A minibinder for the head-tail adaptor protein of Xanthomonadales

Our starting design is a helical binder of 72 residues, set against the helices and strands of a Xanthomonadales head-tail adaptor protein.

Target: MSSPLDPAFEAAHDALFAVFGEPAIVRRGRRPPVPVRVVITYNVAELGDYSQGFARVTTVKFRNPEWRPRAGDVLHVPGGRFRIERIVVDDGFVTETVLHG

Starting design: SFARRARRYVRFVFGHNPEFARLILRELKRRMSPEKRRRFKRLVEKALENGGDVSEEEAEELLELFLEALQQ

Predicted starting complex, target first:
Amino acid sequence: MSSPLDPAFEAAHDALFAVFGEPAIVRRGRRPPVPVRVVITYNVAELGDYSQGFARVTTVKFRNPEWRPRAGDVLHVPGGRFRIERIVVDDGFVTETVLHG
Amino acid sequence: SFARRARRYVRFVFGHNPEFARLILRELKRRMSPEKRRRFKRLVEKALENGGDVSEEEAEELLELFLEALQQ
Repeated sequence: MSSPLDPAFEAAHDALFAVFGEPAIVRRGRRPPVPVRVVITYNVAELGDYSQGFARVTTVKFRNPEWRPRAGDVLHVPGGRFRIERIVVDDGFVTETVLHG
Repeated sequence: SFARRARRYVRFVFGHNPEFARLILRELKRRMSPEKRRRFKRLVEKALENGGDVSEEEAEELLELFLEALQQ
């Protein structure tokens, strides 16, 4: 459902991706690869409830109208080729994922 | 409402990815006056401590400062 505020928050995410995003190519199965602009963050600590099991992961944000990621998608970025492990958060405009190591 | 959406946006950008929040602080500080930098830093740090849960007023201010800097 569209609201009068949706364009404002889409524009906020556009600005975020313009400043912090980088070009990439995403692929799902045998489908043709799709160029996208993504925000990648390396060395993100994931805290467990018991505090001692830190994992350092790479997260990737996608613009939902451009590409809505799923586990198993393959992402090509300047740093290499990575498979999407899982979805972390989806706010309706942007989906954040964690990559396999 | 705008305030509710601002809180959601702030939580998404700042609330669960500390490394991205730190990158934002580092990259945008030069686009802000010293007063705005101090206020922005306090708000980002509060958001990080609370998983993005700040008051509606704080979220609106943080969003305003953030968007202003992004558009420099």

The binder's first helix runs along target L5, F9 and H13, and the following loop hydrogen-bonds to target T59 and E96. Its second helix gathers around target F20, while its fourth meets the stretch from target F9 to F20. Residues belong to the binder unless marked as the target's. All structures and effects here come from computation, not experiment. Each variant is made from, and compared with, the best design so far, the incumbent.

1. F12 lies among target H13, K61, V89, D91, V94 and E96, and L70 against target A15, V19 and F20. Would you expect F12V/L70R to help the binder engage? No, it should hinder engagement severely. No reliable pose emerges. Valine may underfill one site, while arginine brings charge to a nonpolar one.

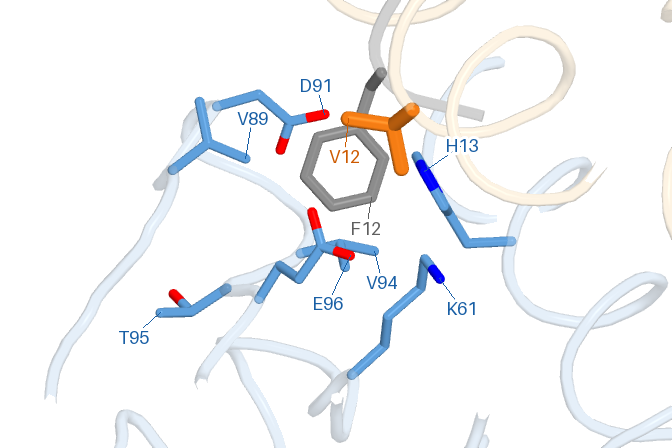
F12V near target H13, V89 and V94, with the old side chain gray, the new one orange and target residues blue. Here and below, any dashes link polar atoms that lie close in one sampled model; the description keeps to bonds found in a majority of the models.

2. L23 touches target F20, and L70 target A15, V19 and F20. Is predicted binding worse or better with L23K/L70R? Much worse, with no dependable placement. Both substitutions put charge beside a hydrophobic patch. The recurrence of L70R makes it a suspect, without isolating it.

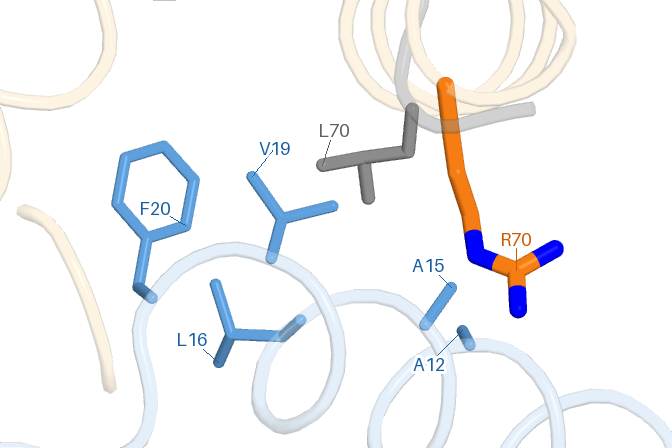
L70R overlaid on the incumbent's pose, near target A15, V19 and F20.

3. R5 hydrogen-bonds to target S3, pairs with target D6 and rests on target L5 and F9. E19 touches target V44 and pairs with target R56. Up, down or flat: where does R5L/E19N send predicted binding? Far down. The complex becomes uncertain, perhaps because two neutral side chains cannot replace two salt bridges.

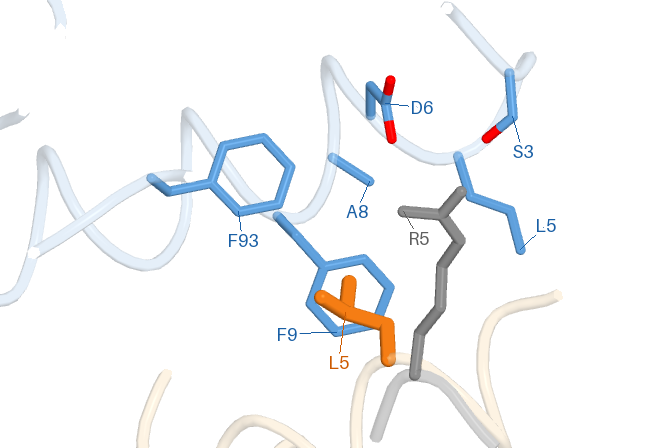
R5L superimposed on the incumbent's pose, near target S3, D6 and F9.

4. R31 grazes target V19, and F66 sits against target L16. Does R31K/F66A weaken or strengthen modelled binding? It weakens it greatly, leaving no trustworthy pose. Lysine preserves the charge, so the likelier cause is alanine leaving a hollow where the ring was.

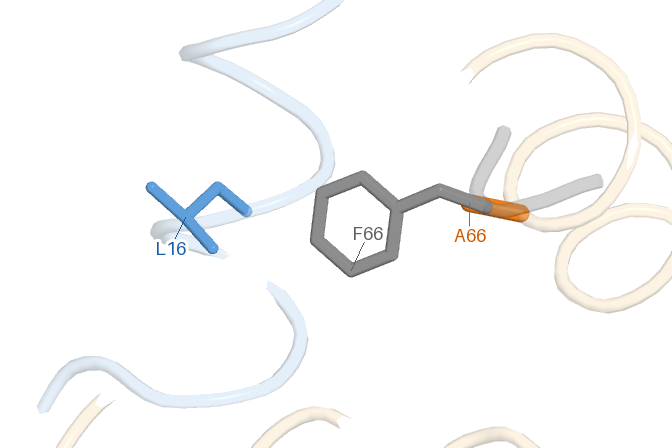
F66A laid over the incumbent's pose, beside target L16.

5. F2 leans on target L5 and F9, while E19 meets target V44 and R56. Should F2W/E19D help engagement? No, it is predicted to hinder it, and the pose is unresolved. Tryptophan may be too bulky, or aspartate too short to reach the arginine.

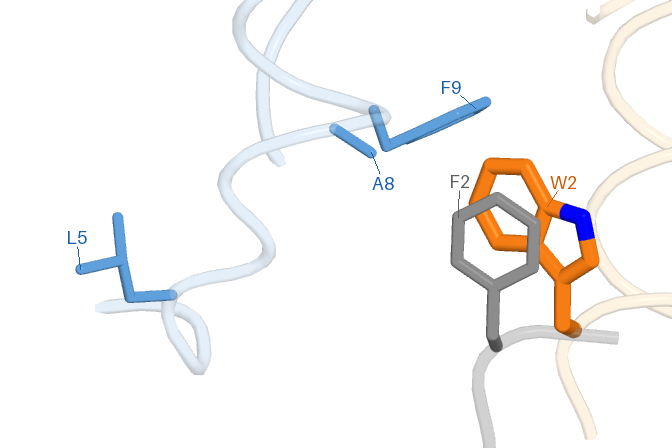
F2W beside target L5, A8 and F9.

6. F12 spans from target H13 to V89 and V94, and V13 only brushes target L16. Is binding expected to be worse or better with F12L/V13L? Far worse, with no convincing arrangement. Hydrophobic character survives, so shape may matter: leucine lacks the flat ring at 12 and adds bulk at 13.

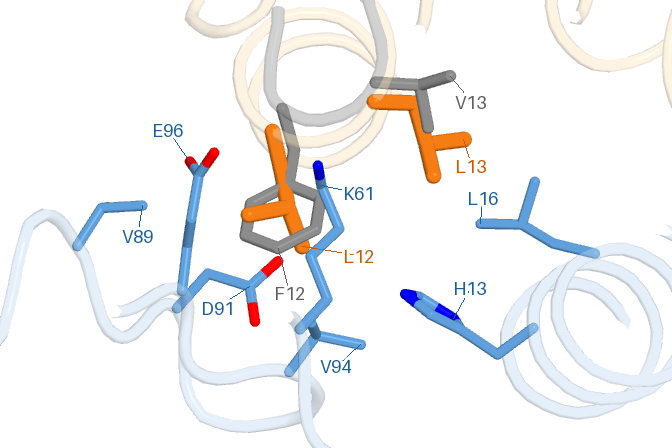
F12L/V13L near target H13, L16, V89 and V94.

7. L23 and E27, a helical turn apart, both touch target F20. Does L23E/E27R move predicted binding up, down or nowhere? Sharply up, and this variant becomes the incumbent. Both new residues still contact target F20, and R27 adds a hydrogen bond to the backbone of target V19. Arginine can donate to a backbone carbonyl where glutamate cannot, and E23 might steady it, though their contributions are not separated.

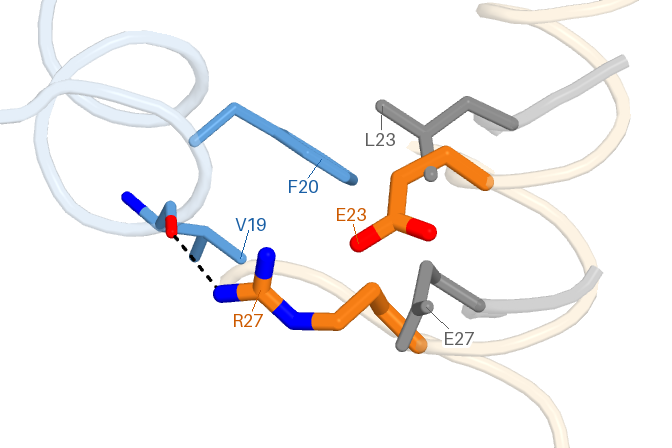
L23E/E27R beside target V19 and F20.

8. Y9 contacts target F9, A12 and H13 and hydrogen-bonds to the backbone of target A12. F66 now touches target L16 and F20. Does Y9F/F66L weaken or strengthen predicted binding? It strengthens it, and both substitutions join the incumbent. The new F9 keeps the packing without the hydrogen bond, L66 retains target L16, and H16 picks up target V89. The fit may be easier, but the contacts offer no clear explanation.

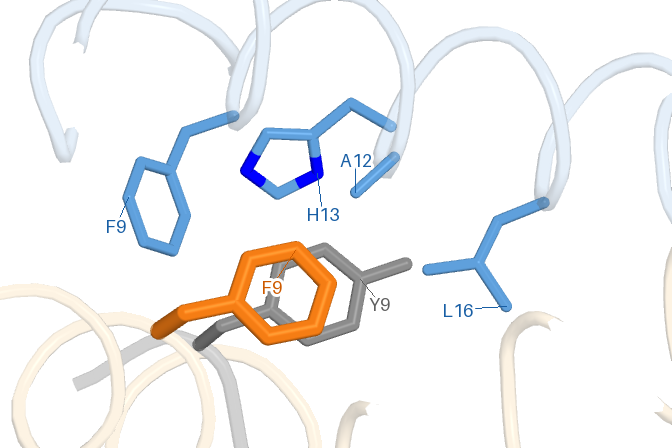
Y9F among target F9, A12, H13 and L16.

9. R5 engages target S3, D6 and F9, and A6 skims target F9. Would you expect R5S/A6P to aid engagement? No, it should hinder it. S5 touches target D6 and F9 without arginine's polar bonds, P6 makes no lasting contact, and F2 and L63 slip off target F9. Proline may also disturb the helix.

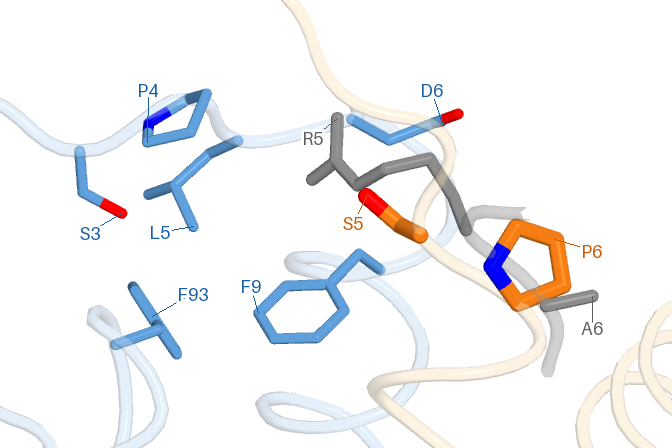
R5S/A6P near target S3, D6 and F9.

10. F12 now contacts target H13, V89, D90, D91 and V94, and R27 holds target V19 and F20. Is modelled binding worse or better with F12I/R27E? Worse. I12 loses target H13 and D90, while E27 keeps target F20 but gives up the backbone bond. Either loss could account for the decline.

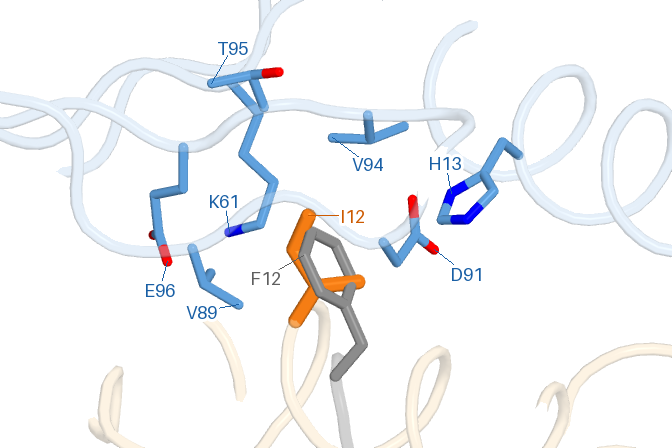
F12I near target H13, V89, D91 and V94.

11. R5 bonds to target S3 and D6, while E19 touches target N43 and V44 and pairs with target R56. Up, down or flat for predicted binding with R5V/E19D? Steeply down. V5 retains only target F9. D19 keeps target V44 and finds the backbone of target A45, but both salt bridges are gone. Keeping the charge at 19 seems insufficient without the length.

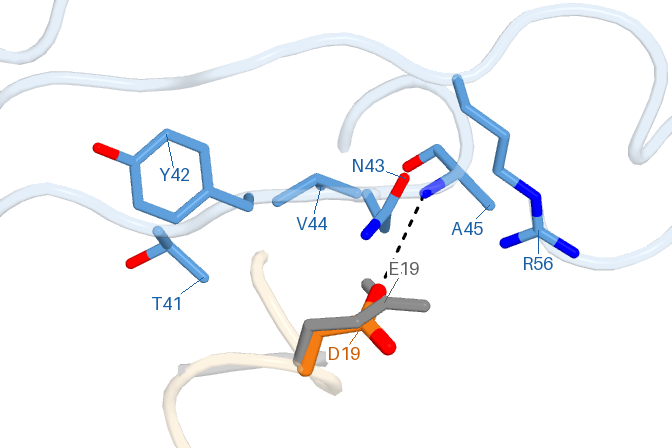
E19D near target N43, V44, A45 and R56.

12. H16 touches target V89 and hydrogen-bonds to target E96, and R27 bonds to the backbone of target V19. Does H16D/R27M weaken or strengthen computed binding? It weakens it drastically, and no credible pose remains. Aspartate probably repels target E96, and methionine's side chain cannot donate a hydrogen bond.

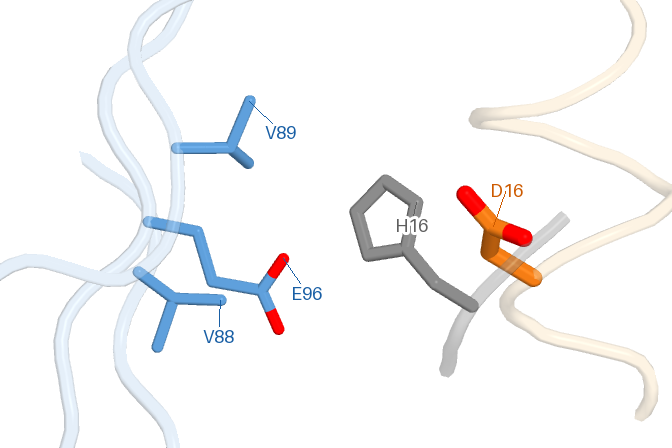
H16D near target V88, V89 and E96.

13. R5 reaches target S3, D6 and F9, and F12 sits between target H13 and the strands. Should R5S/F12Y help the binder engage? No, the prediction is weaker engagement. Y12 keeps most contacts and bonds to the backbone of target V94, but S5 hardly reaches target F9, and F2 loses target L5 and F9. The helix's front end plausibly loosens, so tyrosine itself may not be to blame.

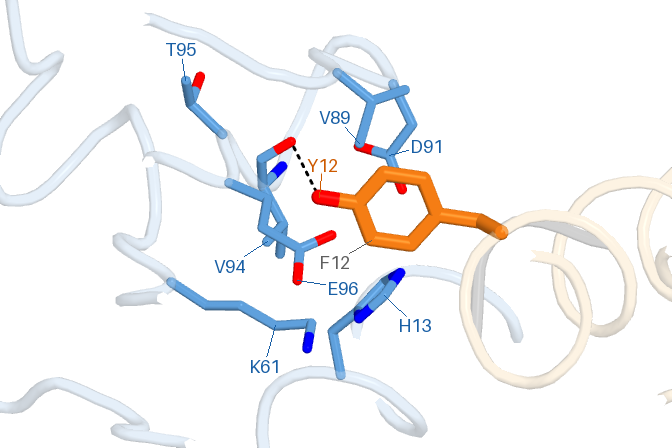
F12Y near target H13, V89 and V94.

14. R5 pairs with target D6, and binder F20 nestles against target F20, V39 and K61. Is predicted binding worse or better with R5Y/F20T? Considerably worse, with the placement in doubt. Tyrosine cannot supply the charge, and threonine probably leaves much of the ring's space empty.

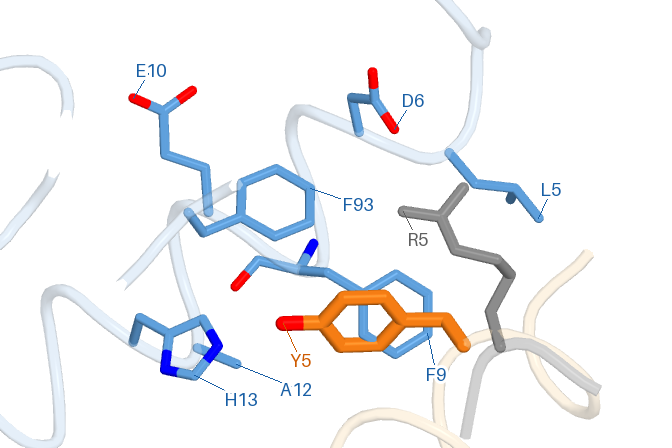
R5Y overlaid on the incumbent's pose, near target L5, D6 and F9.

15. Binder F9 rests on target F9, A12 and H13, and H16 meets target V89 and E96. Does F9Y/H16N take predicted binding up, down or nowhere? Well down. Y9 regains its bond to the backbone of target A12, but N16 merely grazes target V44. N17 loses its bond to target T59, and E19 loses target V44 and R56, suggesting that histidine helps position the whole loop.

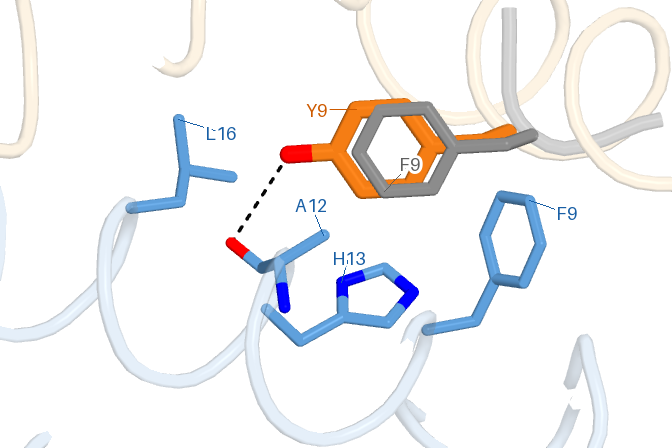
F9Y among target F9, A12, H13 and L16.

16. I24 touches target F20, and L67 target A12. Does I24W/L67V weaken or strengthen modelled binding? It weakens it markedly, yielding no firm pose. Tryptophan may crowd its site, while valine may fall short of the small alanine.

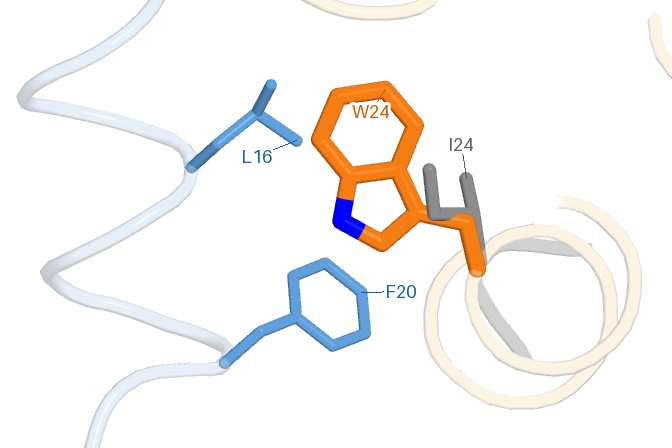
I24W superimposed on the incumbent's pose, near target L16 and F20.

The best design overall is variant 8, carrying Y9F/L23E/E27R/F66L. It is predicted to bind far better than the start, with a confidently modelled interface.

Final design: SFARRARRFVRFVFGHNPEFAREILRRLKRRMSPEKRRRFKRLVEKALENGGDVSEEEAEELLELLLEALQQ

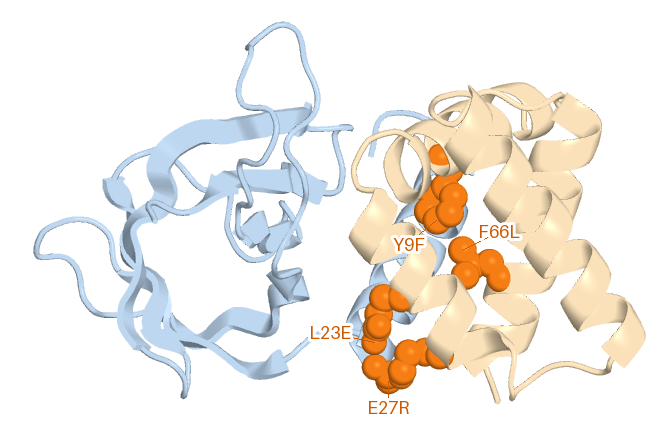
The final complex, with the target pale blue, the binder pale orange and side chains changed from the start as orange spheres.

What does this target want? Since substitutions came in pairs, each position's role is an inference. The predictions favor phenylalanines at 2 and 9 around target F9, at 12 between target H13 and the strands, and at 20 against target F20 and V39. They favor aliphatic residues at 24, 66, 67 and 70 along the nonpolar patch from target A12 to F20.

Around this packing, they favor polar side chains with the right reach: R5 for target S3 and D6, H16 and N17 for target E96, E19 for target R56, and R27, accompanied by E23, for the backbone of target V19. They argue against shortening or neutralizing the salt-bridge partners, trading the rings at 12 and 20 for smaller side chains, or cutting 66 back to alanine. Charge at 70, an acid at 16 and tryptophan at 2 or 24 likewise appear only in variants predicted to bind less well.